User: The target is a DUF3081 family protein from Shewanella, and the binder is a nanobody.
Target sequence: MNHAINMTQALRVYALVIDKGTKAQDSQQANTQQLNTESDDNSYCYEEMLAWSDYDGYTAYLKYNQVTLTLLFHGKYLLDYPSDAKLAAFIQKLNKLANEVK
Starting nanobody, the first reference: QVQLVESGGGSVQAGGSLRLSCAASGTIFKINALGWFRQAPGKEREGVAALSVRTGDTYYADSVKGRFTVSLDNAKNTVYLQMNSLKPEDTALYYCAAAYLAFGPSLDEEGYNYWGQGTQVTVSA

Co-folded model of the target and the binder:
């Protein structure tokens, strides 16, 4: 059993979901052309991967099929998963999406 | 969907000052960090200064601490780099960068998602 999460890949996937995804709730209207004006609903979804962050941007989250990866500062992370099979599927999905990004 | 346009570069004698500007536009509401990087000829690009949009926390490379100041004007969507006591070693192409996340060492270029084209700073002896 190893630590399968590569932080560089996870950050690439986070960026991919924000760039290509859609807001999880499309009914919110905010001034998207102003820094520091985002509403507190900032989650995005791309190919079933959900991404969001805390208000200040110091903690980020990736979620896929009941597995949540929490990205923390200094290269640290947390995983919350209901089974080893679900974790393995998450890692495969993460790797697949990371390969879409150079 | 984020555009960054740098300005304010130029030539100055050692000991002088310059202020760089970087105007951000587009769908910038998701940006939580803004930073300045530089690349001297024949060297790797290195982080200079960074700022967290939400908290105002700042980070500086040791080589520029006390001489450079990064700041943000939210109303203008513009980040600045005030460069004082310039040295010939500060000669480089200076880039503005923007990131979705503000955590960790903000001077690691791998965390930045959008980049400007750069503005040249030349400091003569």
């Amino acid at each position: 059993m190893n630590h399968a999460i590569n932080m560089t890949q996870a950050l690439r996937v986070y960026a991919l979901v924000i760039d290509k995804g859609t807001k999880a709730q499309d009914s919110q209207q905010a001034n998207t052309q102003q820094l520091n004006t985002e509403s507190d609903d900032n989650s995005y979804c791309y190919e079933e991967m959900l991404a969001w962050s805390d208000y200040d941007g110091y903690t980020a989250y990736l979620k896929y099929n009941q597995v949540t990866l929490t990205l923390l500062f200094h290269g640290k992370y947390l995983l919350d998963y209901p089974s080893d099979a679900k974790l393995a599927a998450f890692i495969q999905k993460l790797n697949k999406l990371a390969n879409e990004v150079k | 969907q984020v555009q960054l346009v740098e300005s304010g570069g130029g030539s100055v004698q050692a000991g002088g000052s310059l202020r760089l500007s970087c105007a951000a536009s587009g769908t910038i509401f998701k940006i939580n960090a803004l930073g300045w990087f530089r690349q001297a000829p024949g060297k790797e690009r290195e982080g200079v200064a960074a700022l967290s949009v939400r908290t105002g926390d700042t980070y500086y490379a040791d080589s520029v601490k006390g001489r450079f100041t990064v700041s943000l004007d939210n109303a203008k969507n513009t980040v600045y780099l005030q460069m004082n006591s310039l040295k010939p070693e500060d000669t480089a192409l200076y880039y503005c960068a923007a990131a979705y996340l503000a955590f960790g060492p903000s001077l690691d270029e791998e965390g930045y998602n959008y980049w400007g084209q750069g503005t040249q700073v030349t400091v003569s002896a």
Structures and outcomes alike are computed, with each mutant judged from its predicted complex and not from a measurement. What does S106D do, in CDR3?

Expert: S106D is predicted to be neutral, so the reference stays as it is. S106 has no steady contact with the target, whereas D106 hydrogen-bonds to the target's H74. Elsewhere, the binder's F29 loses its packing on E38 and R54 loses a hydrogen bond to N36. The new polar contact may simply be offset by those losses.

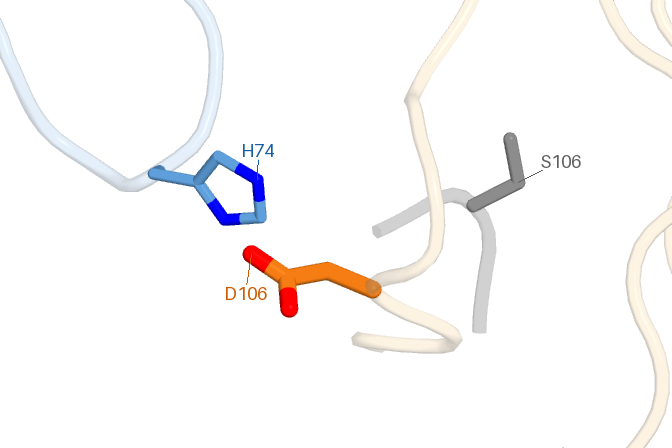
S106D beside target residue H74, with the old side chain in gray, the new one in orange and the target in blue. Only one of the repeated predictions is pictured each time, with dashes for its possible hydrogen bonds; some don't hold up in repeat predictions, and the text doesn't count them.

User: Next is I28T, in CDR1. How does it fare?

Expert: This mutation is predicted to be tolerated, with no real change, and the reference is kept. I28 pairs backbone to backbone with the target's T32 and packs against Q33, Q34 and L35. T28 holds none of these contacts, and neighboring F29 also lets go of T32 and E38. Since so much contact disappears at so little cost, this patch probably contributes little to predicted binding.

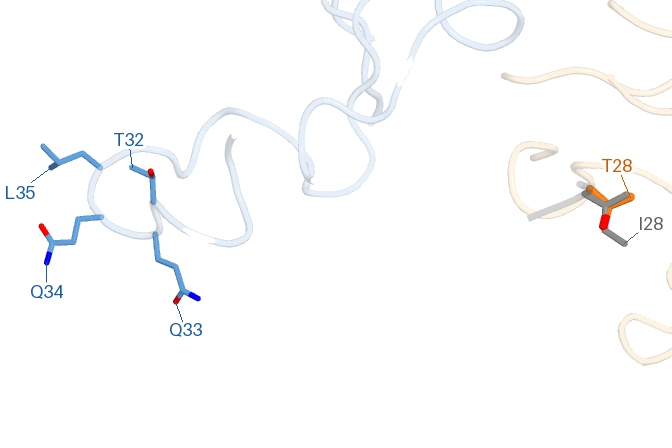
I28T beside target residues T32, Q33, Q34 and L35.

User: What about a double mutant, K30V in CDR1 with S52Y in CDR2?

Expert: The pair is predicted to be severely damaging, and the reference doesn't change. Beforehand, K30 lies against I18 and Y44 of the target, and S52 against Y58. The mutant's predicted pose is too uncertain to read contacts from, so the structure can't explain the drop. Valine removes a positive charge and tyrosine adds bulk, but nothing here shows which mutation does the harm.

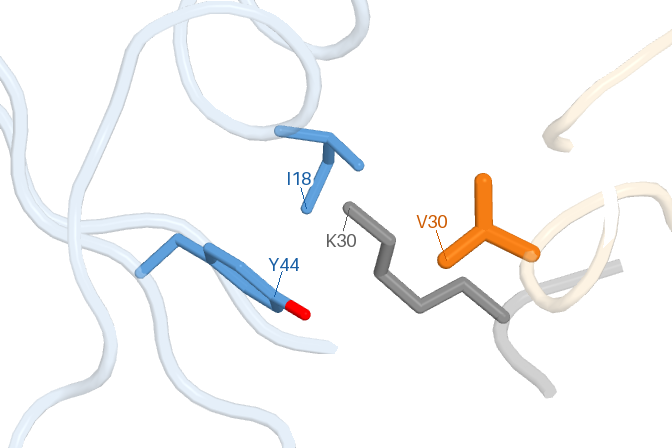
K30V beside target residues I18 and Y44.

User: And N32K, also in CDR1?

Expert: N32K is predicted to be beneficial, and it becomes part of the new reference. N32 only packs on the target's G57. K32 keeps that contact and adds a salt bridge with D41 and a hydrogen bond to S53. K30 now reaches D41 as well, and T55 packs on D56 and Y58, although R54 loses its contacts with N36. A likely reason is charge: lysine is positive, and this part of the target is rich in aspartates.

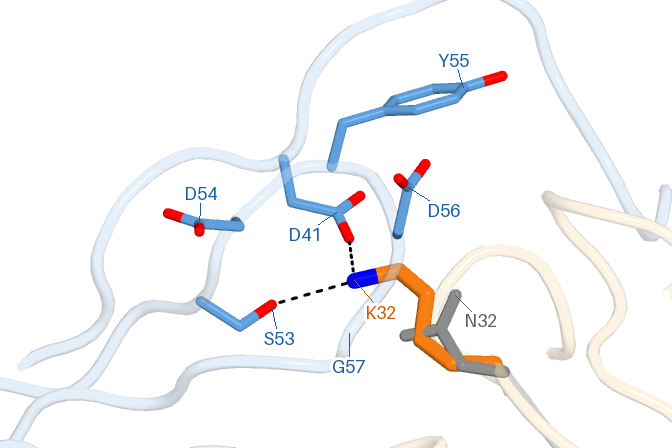
N32K beside target residues D41, S53, D54, Y55, D56 and G57.

User: With K32 in the reference, what happens with K30Y in CDR1 plus F103A in CDR3?

Expert: Together they are predicted to be deleterious, so neither is carried forward. Y30 still packs on I18 and Y44 and gains a hydrogen bond to Y44, but it gives up K30's salt bridge with D41. F103 packs on the target's L11, Y58, L71 and L72, while A103 makes only slight contact with G57, Y58 and F73. Alanine is probably too small to cover that greasy surface, though the two mutations' shares can't be separated.

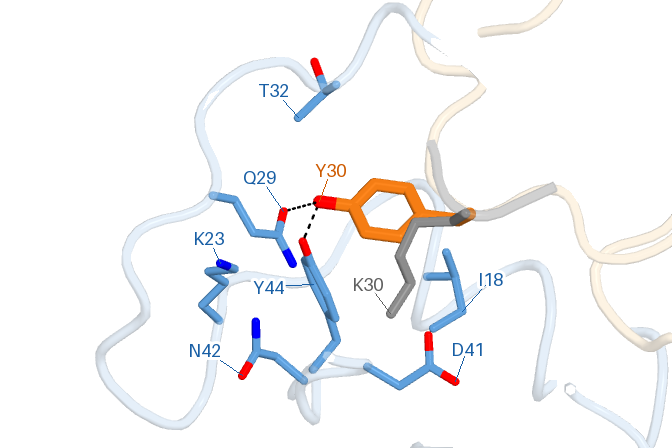
K30Y beside target residues I18, K23, Q29, T32, D41, N42 and Y44.

User: Consider Y100N with Y114D, both in CDR3.

Expert: The predictions call this double mutant damaging, and the reference stands. Y100 packs on Y14, A15, I18 and D19 of the target and hydrogen-bonds to D19, as does Y114. N100 keeps only I18, and D114 has no steady contact. The lysines shift too: K30 and K32 both lose D41, and K32 pairs with E38 instead. Asparagine has no aromatic ring to cover the helix, which may explain part of the loss, but Y114D could also contribute.

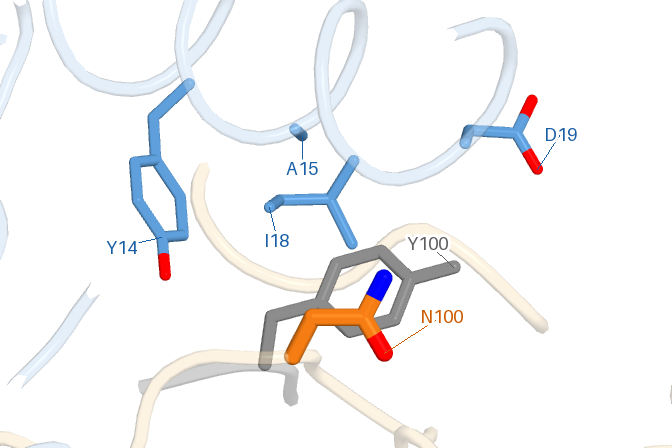
Y100N beside target residues Y14, A15, I18 and D19.

User: How does R54L in CDR2 turn out?

Expert: R54L is predicted to be deleterious, and R54 is retained. The arginine forms a salt bridge with the target's D41, its side chain hydrogen-bonds to the backbone of Y55, and it packs on Y55 and D56. L54 packs on those two plus T37 and E38, but it has no polar bond. K30 loses its own salt bridge with D41 as well. Leucine has no charge to offer this acidic surface, so extra packing seems a poor substitute.

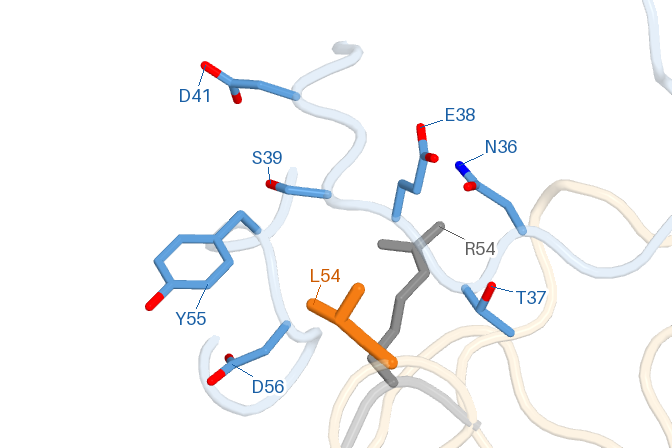
R54L beside target residues N36, T37, E38, S39, D41, Y55 and D56.

User: Now take L34E in CDR1 together with S106D in CDR3.

Expert: This pair is predicted to be advantageous, and both mutations join the reference. The contacts don't explain why. L34 touches the target's L35 only lightly and E34 has no steady contact, while D106 makes just a slight contact with H74. I28 loses its backbone pairing with T32 and its packing on Q33 and Q34, whereas the side chain of K30 gains a hydrogen bond to the backbone of I18. S106D alone was neutral in the starting design, but that doesn't prove L34E earns the credit here.

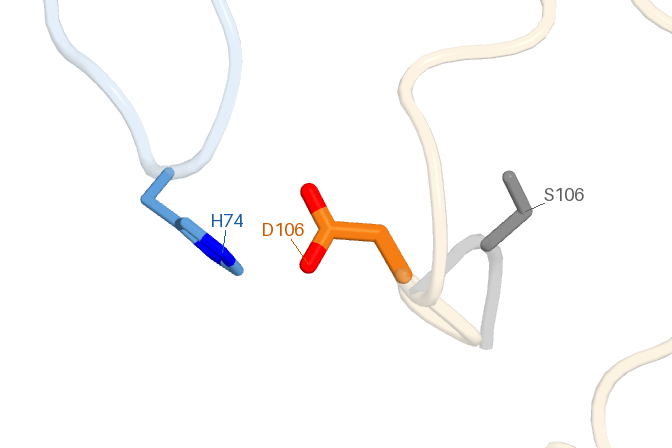
S106D beside target residue H74, from the mutant that also carries L34E.

User: Does D57N, in CDR2, change anything?

Expert: Hardly: D57N is predicted to be neutral, and the reference keeps D57. Both side chains hydrogen-bond to the target's Y58, and no other contact changes. Here a polar group seems to be enough, with or without a negative charge.

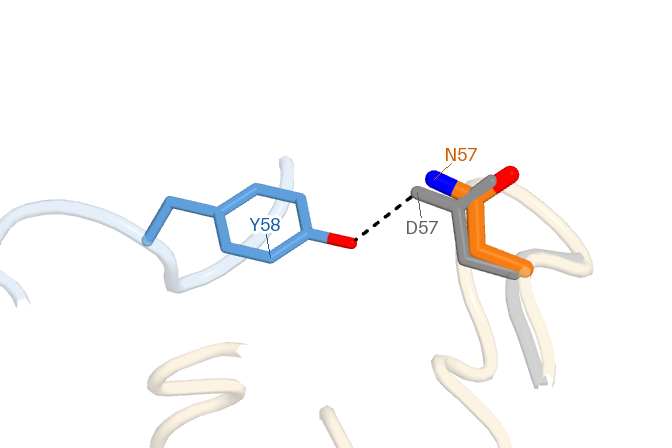
D57N beside target residue Y58.

User: What if R54N in CDR2 is combined with Y100F in CDR3?

Expert: The combination is predicted to be damaging and isn't adopted. N54 still bonds to the backbone of Y55 and packs on that residue, but it loses D56. F100 packs on the same Y14, A15, I18 and D19 as the tyrosine, without the hydrogen bond to D19. K32 also loses its hydrogen bond to S53. Phenylalanine lacks the hydroxyl that could bond to D19, a plausible part of the cost, although R54N may share the blame.

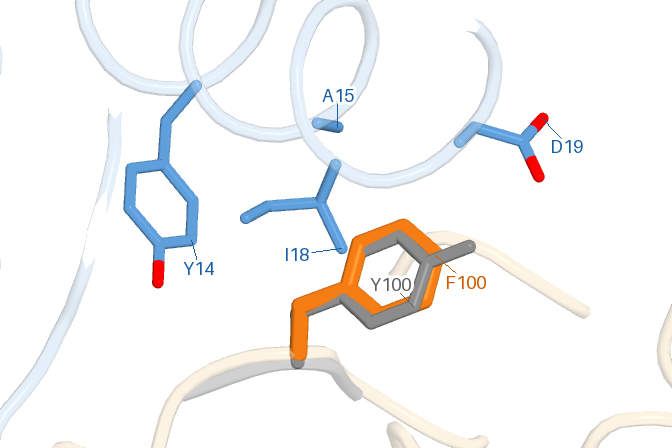
Y100F beside target residues Y14, A15, I18 and D19.

User: And Y100M on its own?

Expert: Y100M is predicted to be deleterious, so Y100 remains. M100 packs on the same four target residues, Y14, A15, I18 and D19, but the hydrogen bond to D19 is gone. Away from the site, Y59 loses its hydrogen bond to Y58. Methionine is greasy enough to pack on the helix, yet it has neither an aromatic ring nor a hydroxyl, which probably accounts for the loss.

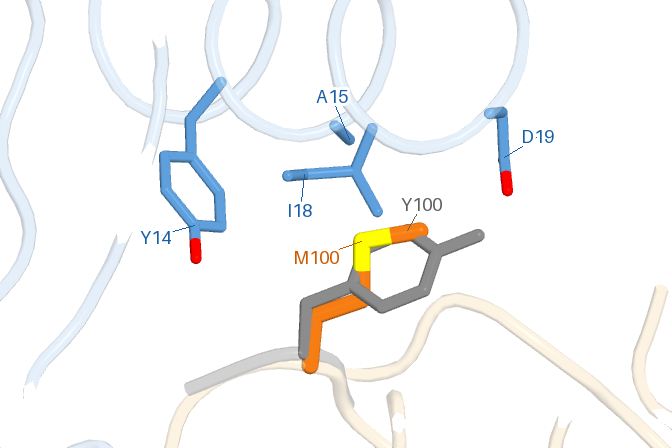
Y100M beside target residues Y14, A15, I18 and D19.

User: Next, F103E and P105L together, both in CDR3.

Expert: They are predicted to be damaging as a pair, and the reference is unchanged. F103 packs on the target's L11, Y58 and L71, while E103 only grazes L11 and F73. P105 has no steady contact, and L105 gains packing on Y58. A negative charge is a poor match for such a greasy surface, which likely outweighs what L105 adds, though P105L isn't tested separately.

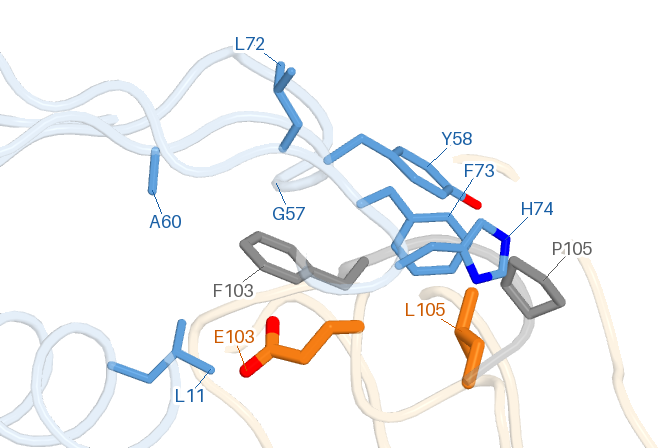
F103E and P105L beside target residues L11, G57, Y58, A60, L72, F73 and H74.

User: What about K32R in CDR1 with Y100S in CDR3?

Expert: This double mutant is predicted to be strongly deleterious, and neither mutation is kept. R32 looks good on paper: it forms a salt bridge with D41, bonds to the backbone of Y55 and still packs on G57, though it loses S53. S100, however, packs only on Y14 and I18, losing A15 and D19. Serine is probably too small to replace the tyrosine, but the pair leaves K32R itself unresolved.

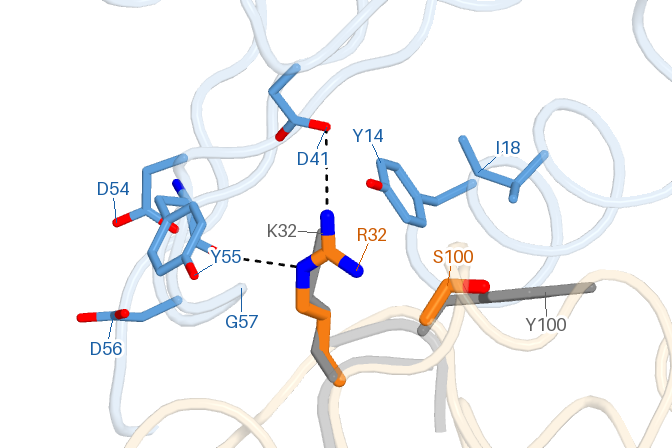
K32R and Y100S beside target residues Y14, I18, D41, D54, Y55, D56 and G57.

User: Then Y100G, as a single mutation?

Expert: Y100G is predicted to be severely damaging, and the reference holds. G100 merely brushes Y14, so the packing on A15, I18 and D19 and the hydrogen bond to D19 all vanish. N113 picks up packing on A15, while L101 loses G57. With only this position mutated, the likely reason is plain: glycine has no side chain to cover the helix.

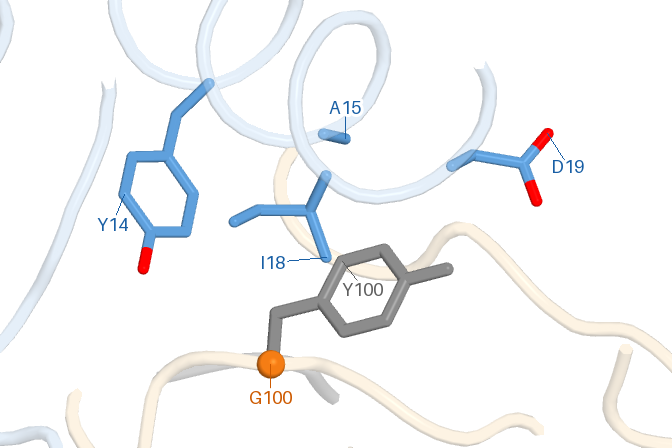
Y100G beside target residues Y14, A15, I18 and D19.

User: How do L107F and G111L do together in CDR3?

Expert: They are predicted to be beneficial, and both enter the reference. Neither L107 nor F107 has a steady target contact, but L111 packs on the target's L11, which G111 doesn't reach. D106 also gains a side-chain hydrogen bond to the backbone of H74, and S52 packs on Y58. Against that, Y59 loses its bond to Y58, and Y100 loses Y14. The new leucine-to-leucine contact may help, but the contribution of L107F is unknown.

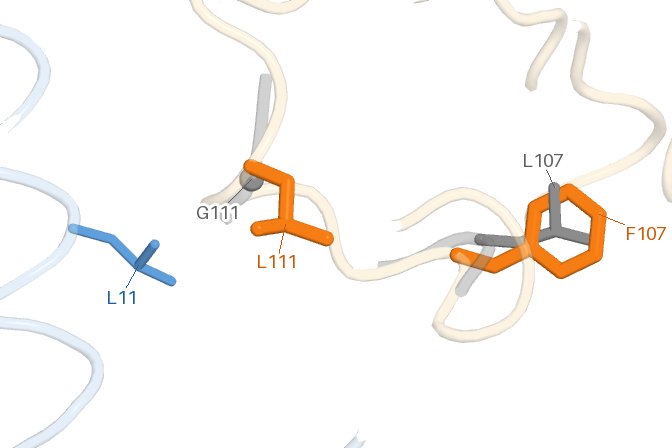
G111L and L107F beside target residue L11.

User: Could Y100R work, given the acidic D19 nearby?

Expert: Y100R is predicted to be severely deleterious, so Y100 stays. R100 does form a salt bridge with D19 and packs on I18, but it loses A15 and the packing on D19. P105 also loses its contact with F73. One charge pair apparently doesn't make up for the tyrosine's aromatic packing.

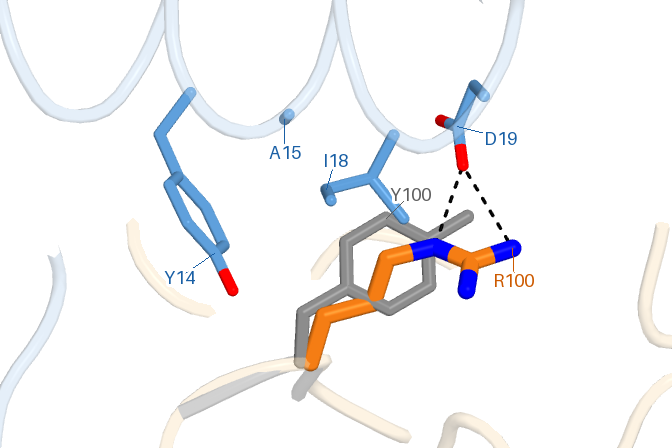
Y100R beside target residues Y14, A15, I18 and D19.

User: What do K30H in CDR1 and D106N in CDR3 do as a pair?

Expert: The pair is predicted to be damaging, and the reference is retained. H30 still packs on I18 and Y44 and bonds to Y44, but it loses K30's hydrogen bond to the backbone of I18. N106 loses every steady contact with H74, where D106 both packs and hydrogen-bonds. R54 also loses its salt bridge with D41. Losing the hold on H74 may matter, but the two mutations can't be told apart.

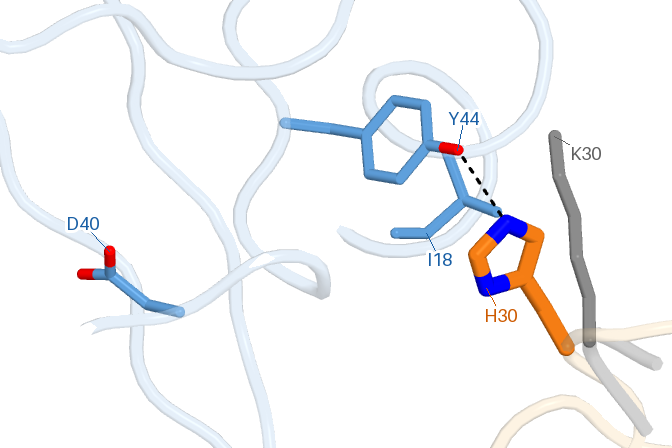
K30H beside target residues I18, D40 and Y44.

User: And S52L, in CDR2?

Expert: S52L is predicted to be deleterious, leaving S52 in place. S52 both packs on the target's Y58 and hydrogen-bonds to it, while L52 only packs. T55 and D57 lose their hydrogen bonds to Y58 too, though F103 gains packing on L11. Leucine has no polar group to bond with the tyrosine, which fits the loss.

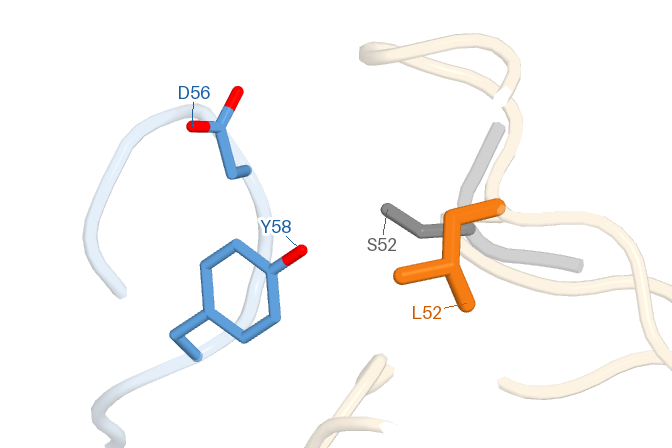
S52L beside target residues D56 and Y58.

User: How about T55R, also in CDR2?

Expert: T55R is predicted to be tolerated, with no clear gain or loss, so the reference keeps T55. R55 still packs on D56 and Y58 but gives up the hydrogen bond to Y58. Y59 gains a bond to that same tyrosine, while D106 loses one of its bonds to H74. Arginine's positive charge near D56 may help balance the losses.

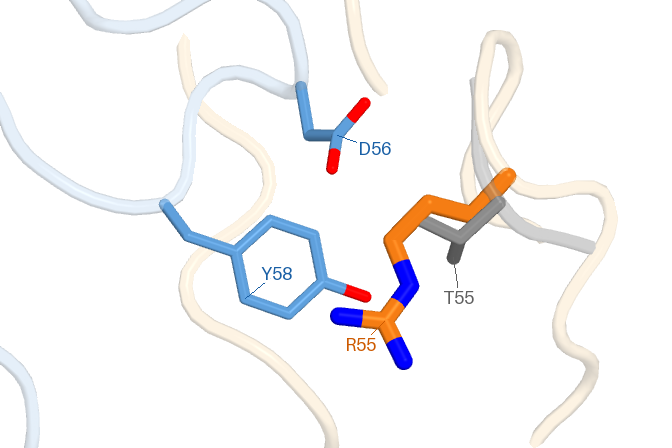
T55R beside target residues D56 and Y58.

User: Which design stands best after all of these mutants?

Expert: The best is the current reference, which carries N32K, L34E, S106D, L107F and G111L. It is predicted to be far better than the starting nanobody, though whether it really binds is unknown.
Best design: QVQLVESGGGSVQAGGSLRLSCAASGTIFKIKAEGWFRQAPGKEREGVAALSVRTGDTYYADSVKGRFTVSLDNAKNTVYLQMNSLKPEDTALYYCAAAYLAFGPDFDEELYNYWGQGTQVTVSA

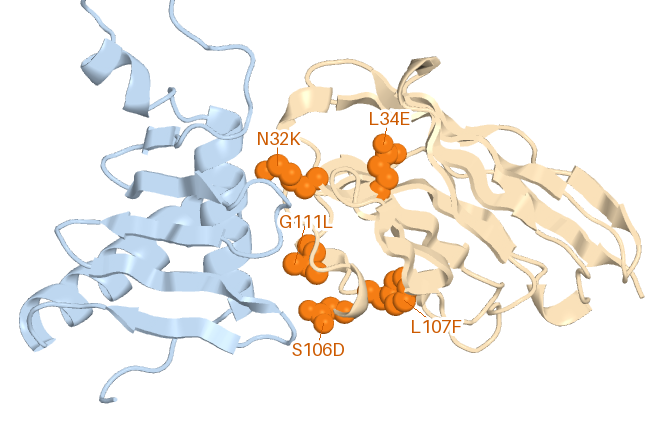
The whole final complex, with the target in pale blue, the binder in pale orange and the side chains that differ from the start as orange spheres.

User: So what does this target want from a binder?

Expert: The predictions favor a tyrosine at position 100 above all. It packs on the helix around A15 and I18 and bonds to D19. Glycine and arginine there are strongly damaging on their own, and methionine is damaging too. Asparagine, phenylalanine and serine also do badly, though each was paired with another mutation. Packing alone or charge alone doesn't appear to be enough.

Position 103 favors a large, greasy side chain against L11, Y58 and the L71 to F73 strand. Alanine and glutamate both appear in damaging pairs, so the advice is to avoid small or charged residues, with some doubt. A leucine at 111 may extend this greasy contact to L11.

The acidic surface around D41 and D56 favors positive charge. Lysine at 32 is beneficial by itself, and arginine at 54 shouldn't become leucine. Lysine at 30 looks worth keeping, but its replacements were only tested in pairs.

Around Y58, a small polar residue suits position 52, and leucine is damaging. Positions 55 and 57 are more forgiving, since T55R and D57N are both neutral. So is position 28, where losing contacts costs little.

Some points remain open. Aspartate at 106 can hold H74, but it is neutral alone in the starting design, and its later loss was tested only alongside K30H. L34E and L107F belong to beneficial pairs without any contact that explains their part, so they are best kept as part of this design and not taken as general rules.